# A minibinder against a gammaproteobacterial DUF600 family protein

The surface covered on this DUF600 family protein centred on an exposed β-strand. A helix and an acidic loop lay to one side, with more sheet and a loop bearing phenylalanine and methionine to the other. All structures and binding outcomes here came from computational prediction, and none was measured.

Target sequence: MNEEASALVISIAKKFIEYASTAASSWDEAFLRFEGNNEATGLTSIYRFGEKSSYFDYDDELEFDFYSDVEKDFVKLQSLILSDNGKEFCVCLARIDSDYNYKLYYEYEDSKKWFITKMGGESGIPVLD

Starting binder, 63 residues: RKYRLYIKGNKIVVLHGDKIIILELEEIDGKVVIVGVEAINLDPEEVEEIIEEVKDIFEEYFQ

This is the structural model for those sequences.
Amino acid sequence: MNEEASALVISIAKKFIEYASTAASSWDEAFLRFEGNNEATGLTSIYRFGEKSSYFDYDDELEFDFYSDVEKDFVKLQSLILSDNGKEFCVCLARIDSDYNYKLYYEYEDSKKWFITKMGGESGIPVLD
Amino acid sequence: RKYRLYIKGNKIVVLHGDKIIILELEEIDGKVVIVGVEAINLDPEEVEEIIEEVKDIFEEYFQ
């Protein structure tokens, strides 16, 4: 991963840590899922505290500002990885924790990978390999 | 890109240029159903077209 891509990863992680620390009173880890194809992008997030998972339920304006800001980083990252490697991820999952650790995961084939939902009684926490 | 989606649980904000559609989803009998639609300055026919396109592009959110 080149310097420009690494800077985008750090930017995404930093913005997400700041958002999680603002939008949740207590959290242990959080996930931000970006999906992007030729027609559309999608962003979803969730956090875990102890054994309980929750969506961020904070000020709609702050959530909108966060998503619109971090989306730009994901789109740039997607373009750079395509330009550098000749392959474009369809899903990127950012995992952070309250100790400020972060990691991004990339999926290139399965657009349903790491789907975040609590519907159907699911926890919403993505299953990592 | 044509559409941008911000998703929080049962709520999806769909952005199409300067246009905003807010969808509310529920699981009813094991199926995901759109139970609410809010749109500003869009006629209902345009809203229906956007929703159908979004469903085709991002099937996983509506299954």
């Amino acid at each position: 991963m080149n310097e420009e891509a690494s800077a985008l990863v750090i930017s995404i992680a930093k913005k997400f840590i700041e958002y999680a620390s603002t939008a949740a009173s207590s959290w242990d880890e959080a996930f931000l899922r970006f999906e992007g194809n030729n027609e559309a992008t999608g962003l979803t997030s969730i956090y875990r505290f102890g054994e309980k998972s929750s969506y961020f339920d904070y000020d709609d304006e702050l959530e909108f500002d966060f998503y619109s800001d971090v989306e730009k980083d994901f789109v740039k990252l997607q373009s750079l990885i395509l330009s550098d490697n000749g392959k474009e991820f369809c899903v990127c999952l950012a995992r952070i924790d309250s100790d400020y650790n972060y990691k991004l995961y990339y999926e290139y084939e399965d657009s349903k990978k790491w789907f975040i939902t609590k519907m159907g009684g699911e926890s919403g926490i993505p299953v990592l390999d | 890109r044509k559409y941008r989606l911000y998703i929080k649980g049962n709520k999806i904000v769909v952005l199409h240029g300067d246009k905003i559609i807010i969808l509310e989803l529920e699981e009813i009998d094991g199926k995901v159903v759109i139970v609410g639609v809010e749109a500003i300055n869009l006629d209902p026919e345009e809203v229906e077209e956007i929703i159908e396109e979004v469903k085709d592009i991002f099937e996983e959110y509506f299954q």

The binder's first strand paired with the target's backbone at E39, T41 and L43. Each variant was made from the best design so far, which changed only when a variant improved on it.

## The C-terminal loop and the paired strand

The variant with Y to E at position 61 had a lower estimated affinity than the starting design. In the binder's C-terminal loop, tyrosine had hydrogen-bonded to target R33 and rested against F115. Glutamate kept the F115 contact but lost the bond and sat near the target's E35, which probably repelled it.

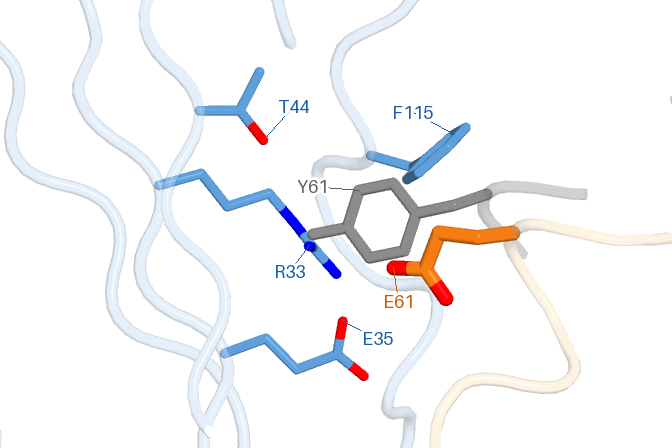
Y to E at position 61 near target R33, E35 and F115, with the old side chain gray, the new one orange and target residues blue. Each close-up shows one of several predicted models, with close polar atoms joined by dashes; the discussion ignores those that don't recur across predictions.

With Y to M at position 6, the target was predicted to be engaged about as well as by the starting design. Methionine on this first-strand site still covered F64, Y67 and S68 of the target helix. It gave up contact with L43 and a hydrogen bond to E71, suggesting that nonpolar coverage mattered more than the hydroxyl.

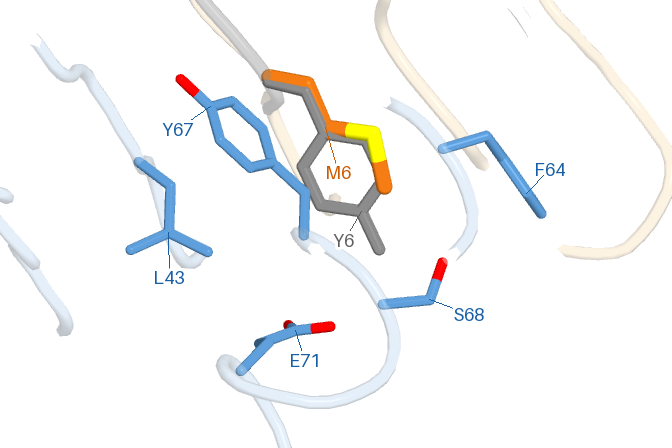
Y to M at position 6, with target L43, F64, Y67, S68 and E71.

Changing L to Y at position 5 rendered the binder less potent in the prediction. Leucine's backbone had paired with target T41 and L43, but the variant could not be placed reliably. The larger ring may have disturbed that pairing.

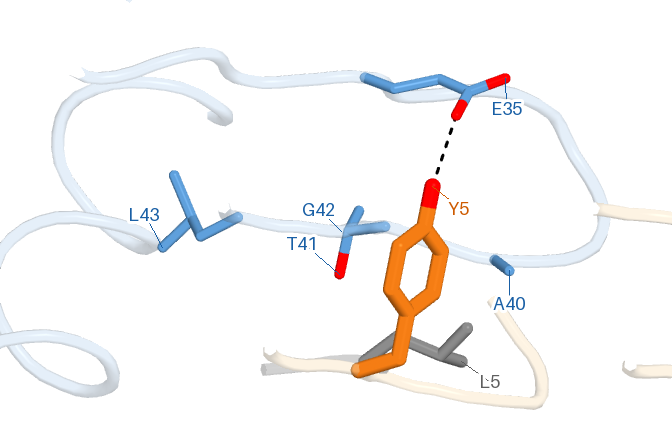
L to Y at position 5, with target E35 and A40 through L43.

## The target's helix and sheet faces

The variant with V to R at position 13 had a higher estimated affinity than the starting design and was carried forward. Valine, on the binder's second strand, had made no lasting target contact. Arginine reached target F64, and its length and positive charge plausibly suited an aromatic residue in acidic surroundings.

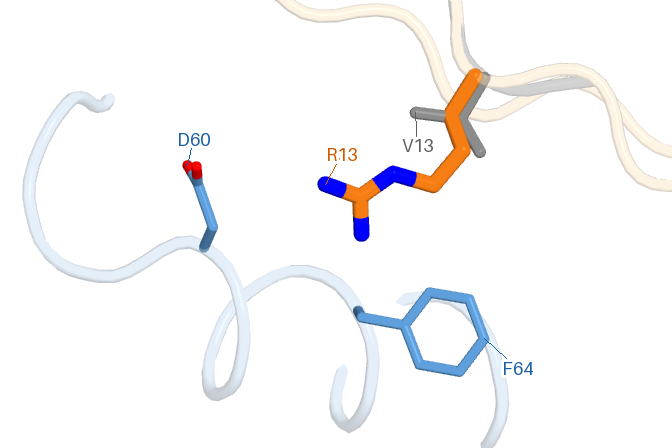
V to R at position 13, with target D60 and F64.

With I to Y at position 7, predicted engagement was far worse than for the best design so far. Isoleucine had fitted against target G42, L43 and T44. Tyrosine kept the backbone pairing and added a hydrogen bond to E35, but binder F58 lost touch with target T41 and G42, and binder Y61 lost its bond to R33. The ring seemed to crowd its neighbours off the sheet.

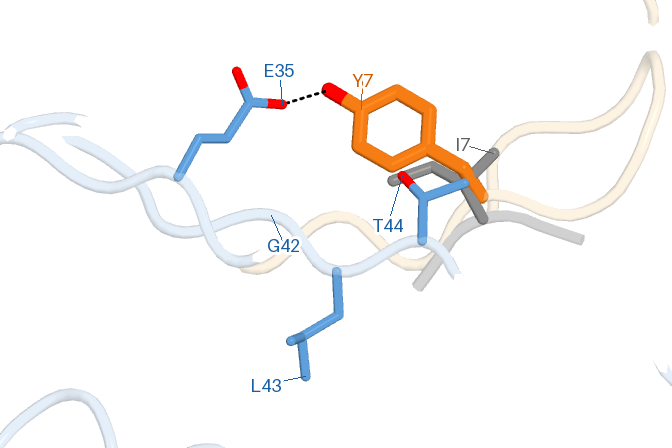
I to Y at position 7, with target E35, G42, L43 and T44.

Changing E to W at position 60 left the binder's modelled potency about the same. Glutamate had touched target F115 while sitting near the negative E35, whereas tryptophan leaned on K112. Binder Y61 switched its hydrogen bond from target R33 to E35, and binder F58 left G42, so these shifts may have offset any relief from repulsion.

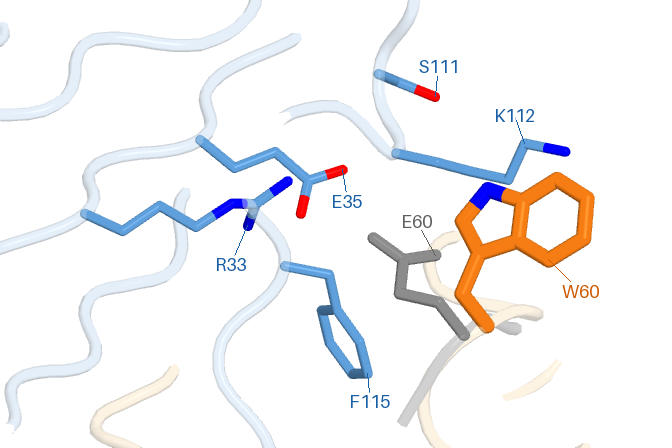
E to W at position 60, with target R33, E35, K112 and F115.

## The acidic patch and the methionine loop

A variant combined Y to F at position 6, K to R at position 11, E to L at position 27 and I to L at position 57. Its estimated affinity exceeded that of the best design so far, and all four mutations were kept. Binder F6 still covered the target helix without bonding to E71, while R11, on the second strand, gained a salt bridge to target D60. Binder L27 gave up a hydrogen bond to the target's G120 backbone, L57 stayed against target E39, and E59 gained a salt bridge to target K112. No single mutation could be credited.

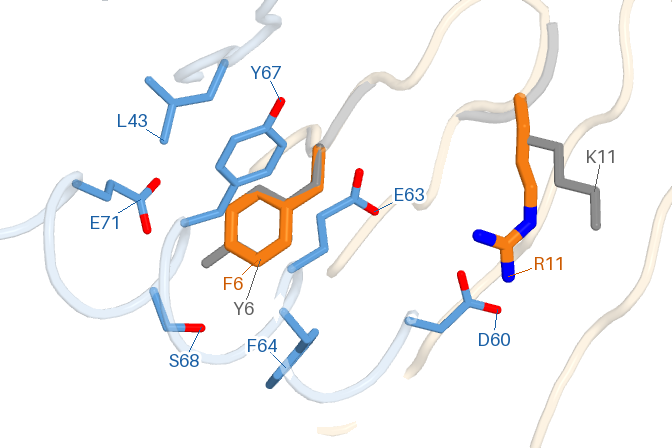
Y to F at position 6 and K to R at position 11, with target D60, F64, Y67, S68 and E71.

With L to F at position 25, the target was predicted to be engaged less well than by the best design so far. Both side chains, on the binder's third strand, touched target M119. Some contacts formed elsewhere, but binder I7 loosened from target G42 and L43, and binder F58 from E35. The extra bulk may have shifted the binder's seating.

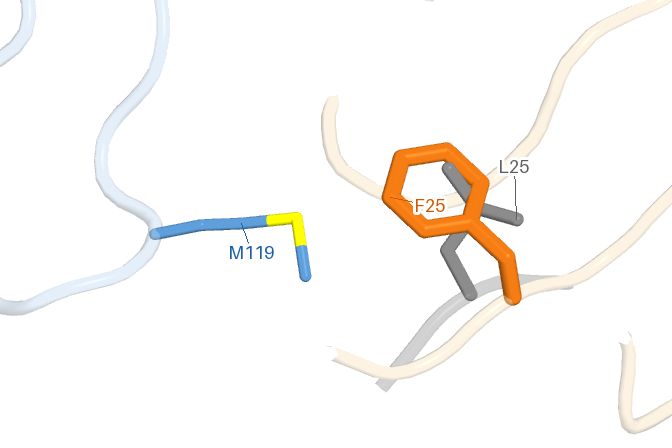
L to F at position 25, with target M119.

Changing K to H at position 8 made the binder more potent in the prediction, and histidine was retained. Lysine, on the first strand, had formed salt bridges with target D57 and D60 and touched E63. Histidine nestled against F56 and Y58 and hydrogen-bonded to E63 and the F56 backbone. Binder R11 also reached target Y58, and R13 formed a salt bridge with E63. A closer polar fit around E63 probably outweighed the lost salt bridges.

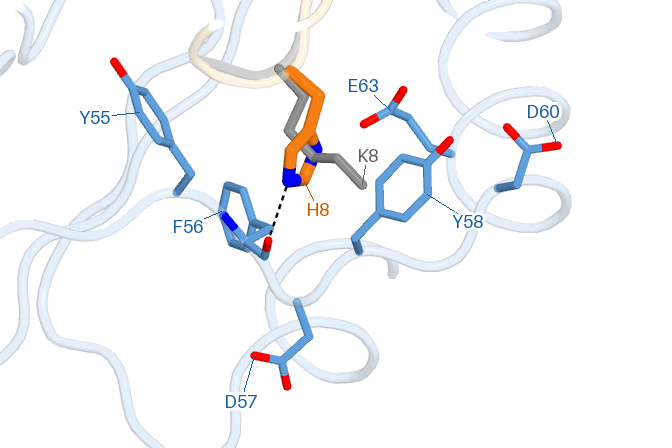
K to H at position 8, with target F56, D57, Y58, D60 and E63.

## The paired strand and its surroundings

Another variant combined L to W at position 5, G to I at position 9, V to W at position 32 and L to K at position 57. Its estimated affinity was far below that of the best design so far. The original residues had supplied strand pairing, a slight touch on target Y55, and contacts with M119 and E39, respectively. The variant had no dependable binding geometry. Bulk at position 5 was a suspect, given the tyrosine result, but its effect was not isolated.

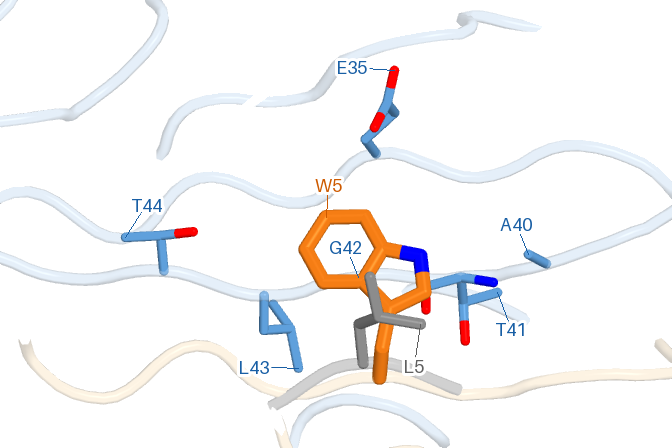
L to W at position 5, with target E35 and A40 through T44.

With R to S at position 1, L to I at position 15, E to I at position 24 and V to P at position 32, predicted engagement was about level with the best design so far. Serine dropped the N-terminal arginine's contacts, including hydrogen bonds to target Q78 and the N37 backbone. Binder I15 still touched target F64, position 24 stayed off the target, and binder P32, N10 and L25 lost M119. The contacts did not explain why these losses cost so little.

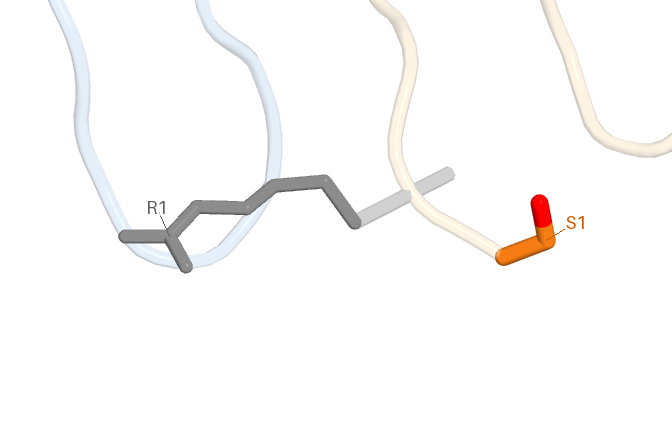
R to S at position 1, with the old binder overlaid on the new pose and no target residue near enough to draw.

Changing R to L at position 4 lowered the binder's modelled potency. Arginine, on the paired strand, had formed a salt bridge with E71 of the target helix. Leucine touched E71 and T41 but could not complement the acid's charge, the likely cause of the drop.

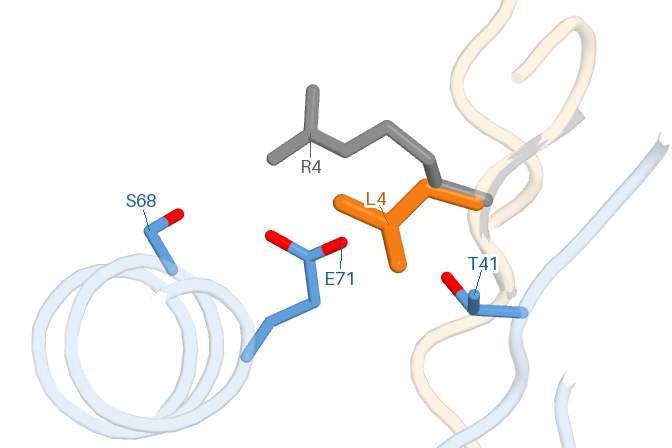
R to L at position 4, with target T41, S68 and E71.

The variant with F to G at position 6 had a lower estimated affinity than the best design so far. Phenylalanine had covered target F64, Y67 and S68, whereas glycine only grazed L43 and Y67. Together with the methionine result, this suggested a need for a sizeable hydrophobic side chain, though not necessarily a ring.

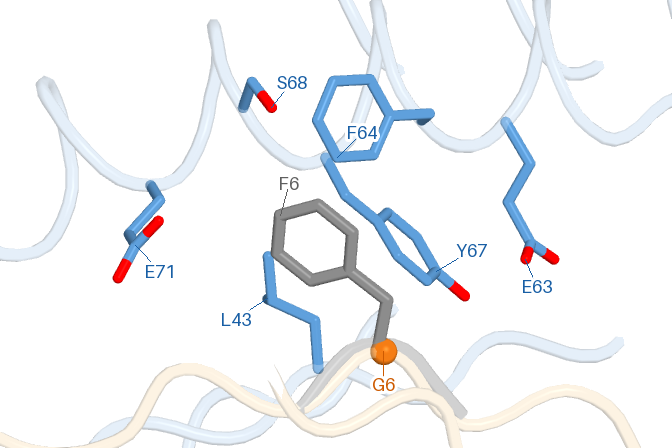
F to G at position 6, with target L43, F64, Y67 and S68.

## The sheet face, the acidic patch and the binder's helix

With F to W at position 58, predicted engagement was far worse than for the best design so far. Phenylalanine, just past the binder's helix, had lain across target E35, A40, T41 and G42. Tryptophan kept only E35 and G42, apparently too large to settle into the same shallow site.

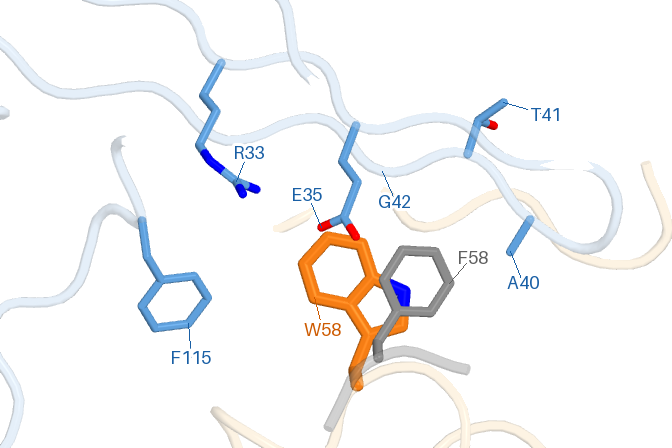
F to W at position 58, with target E35, A40, T41 and G42.

Changing H to R at position 8 made the binder neither more nor less potent in the prediction, so histidine stayed. Arginine exchanged the contacts with target F56 and Y58 for salt bridges to D57, D60 and E63, while binder R11 lost Y58 and R13 lost its bridge to D60. Like histidine, and unlike the lysine that histidine had replaced, it bonded to E63, which may explain the tie.

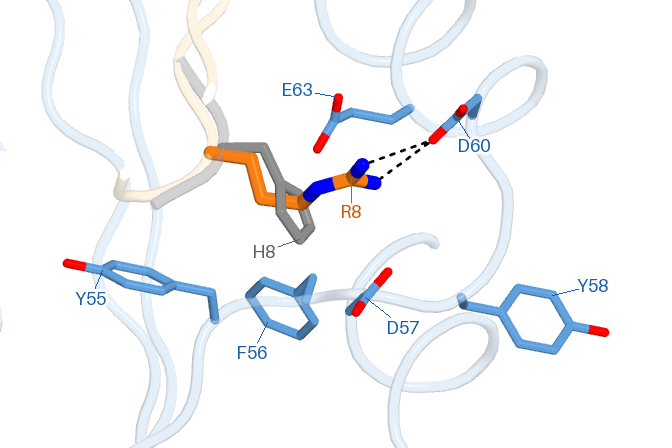
H to R at position 8, with target F56, D57, Y58, D60 and E63.

The variant with P to E at position 44 had a higher estimated affinity than the best design so far and was kept. Neither residue, in the binder's helix, made lasting contact with the target, so the contacts offered no explanation. An indirect effect on the helix was possible.

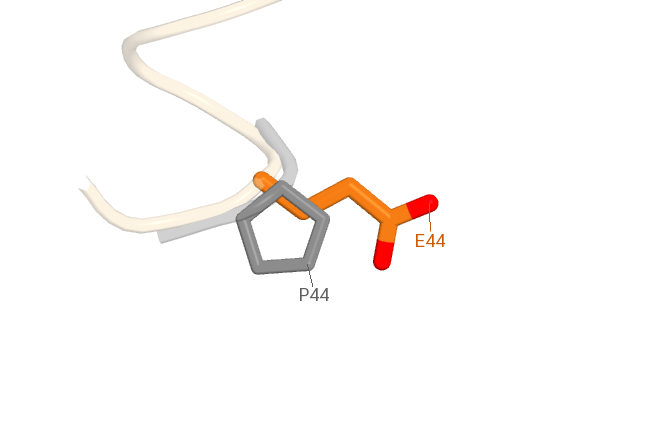
P to E at position 44, with no target residue near enough to draw.

## The interface as a whole

The last variant was the best overall, with a confidently modelled interface and far better predicted binding than the start. It carried F6, H8, R11, R13, L27, E44 and L57.

Final binder: RKYRLFIHGNRIRVLHGDKIIILELELIDGKVVIVGVEAINLDEEEVEEIIEEVKDLFEEYFQ

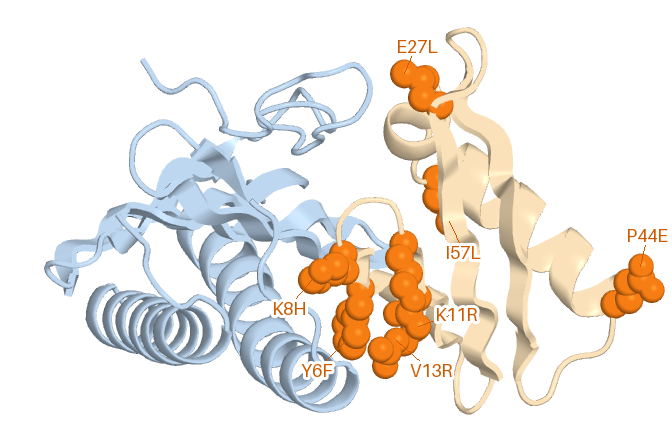
The final complex, with the target pale blue, the binder pale orange and side chains that differ from the start as orange spheres.

The predictions favored a binder strand paired with target E39, T41 and L43, with binder L5, I7 and F58 fitting against the target sheet. Larger aromatics at those positions fared badly, even when they added a hydrogen bond, and phenylalanine at position 25 was also disfavored.

Toward the target helix, the predictions favored a substantial hydrophobic residue at binder position 6, arginine at position 4 for target E71, and arginine at position 13 over target F64. Histidine or arginine at position 8 suited the acidic patch around target E63. Binder position 60 tolerated tryptophan, while position 61 did better with tyrosine than with an acid beside target E35.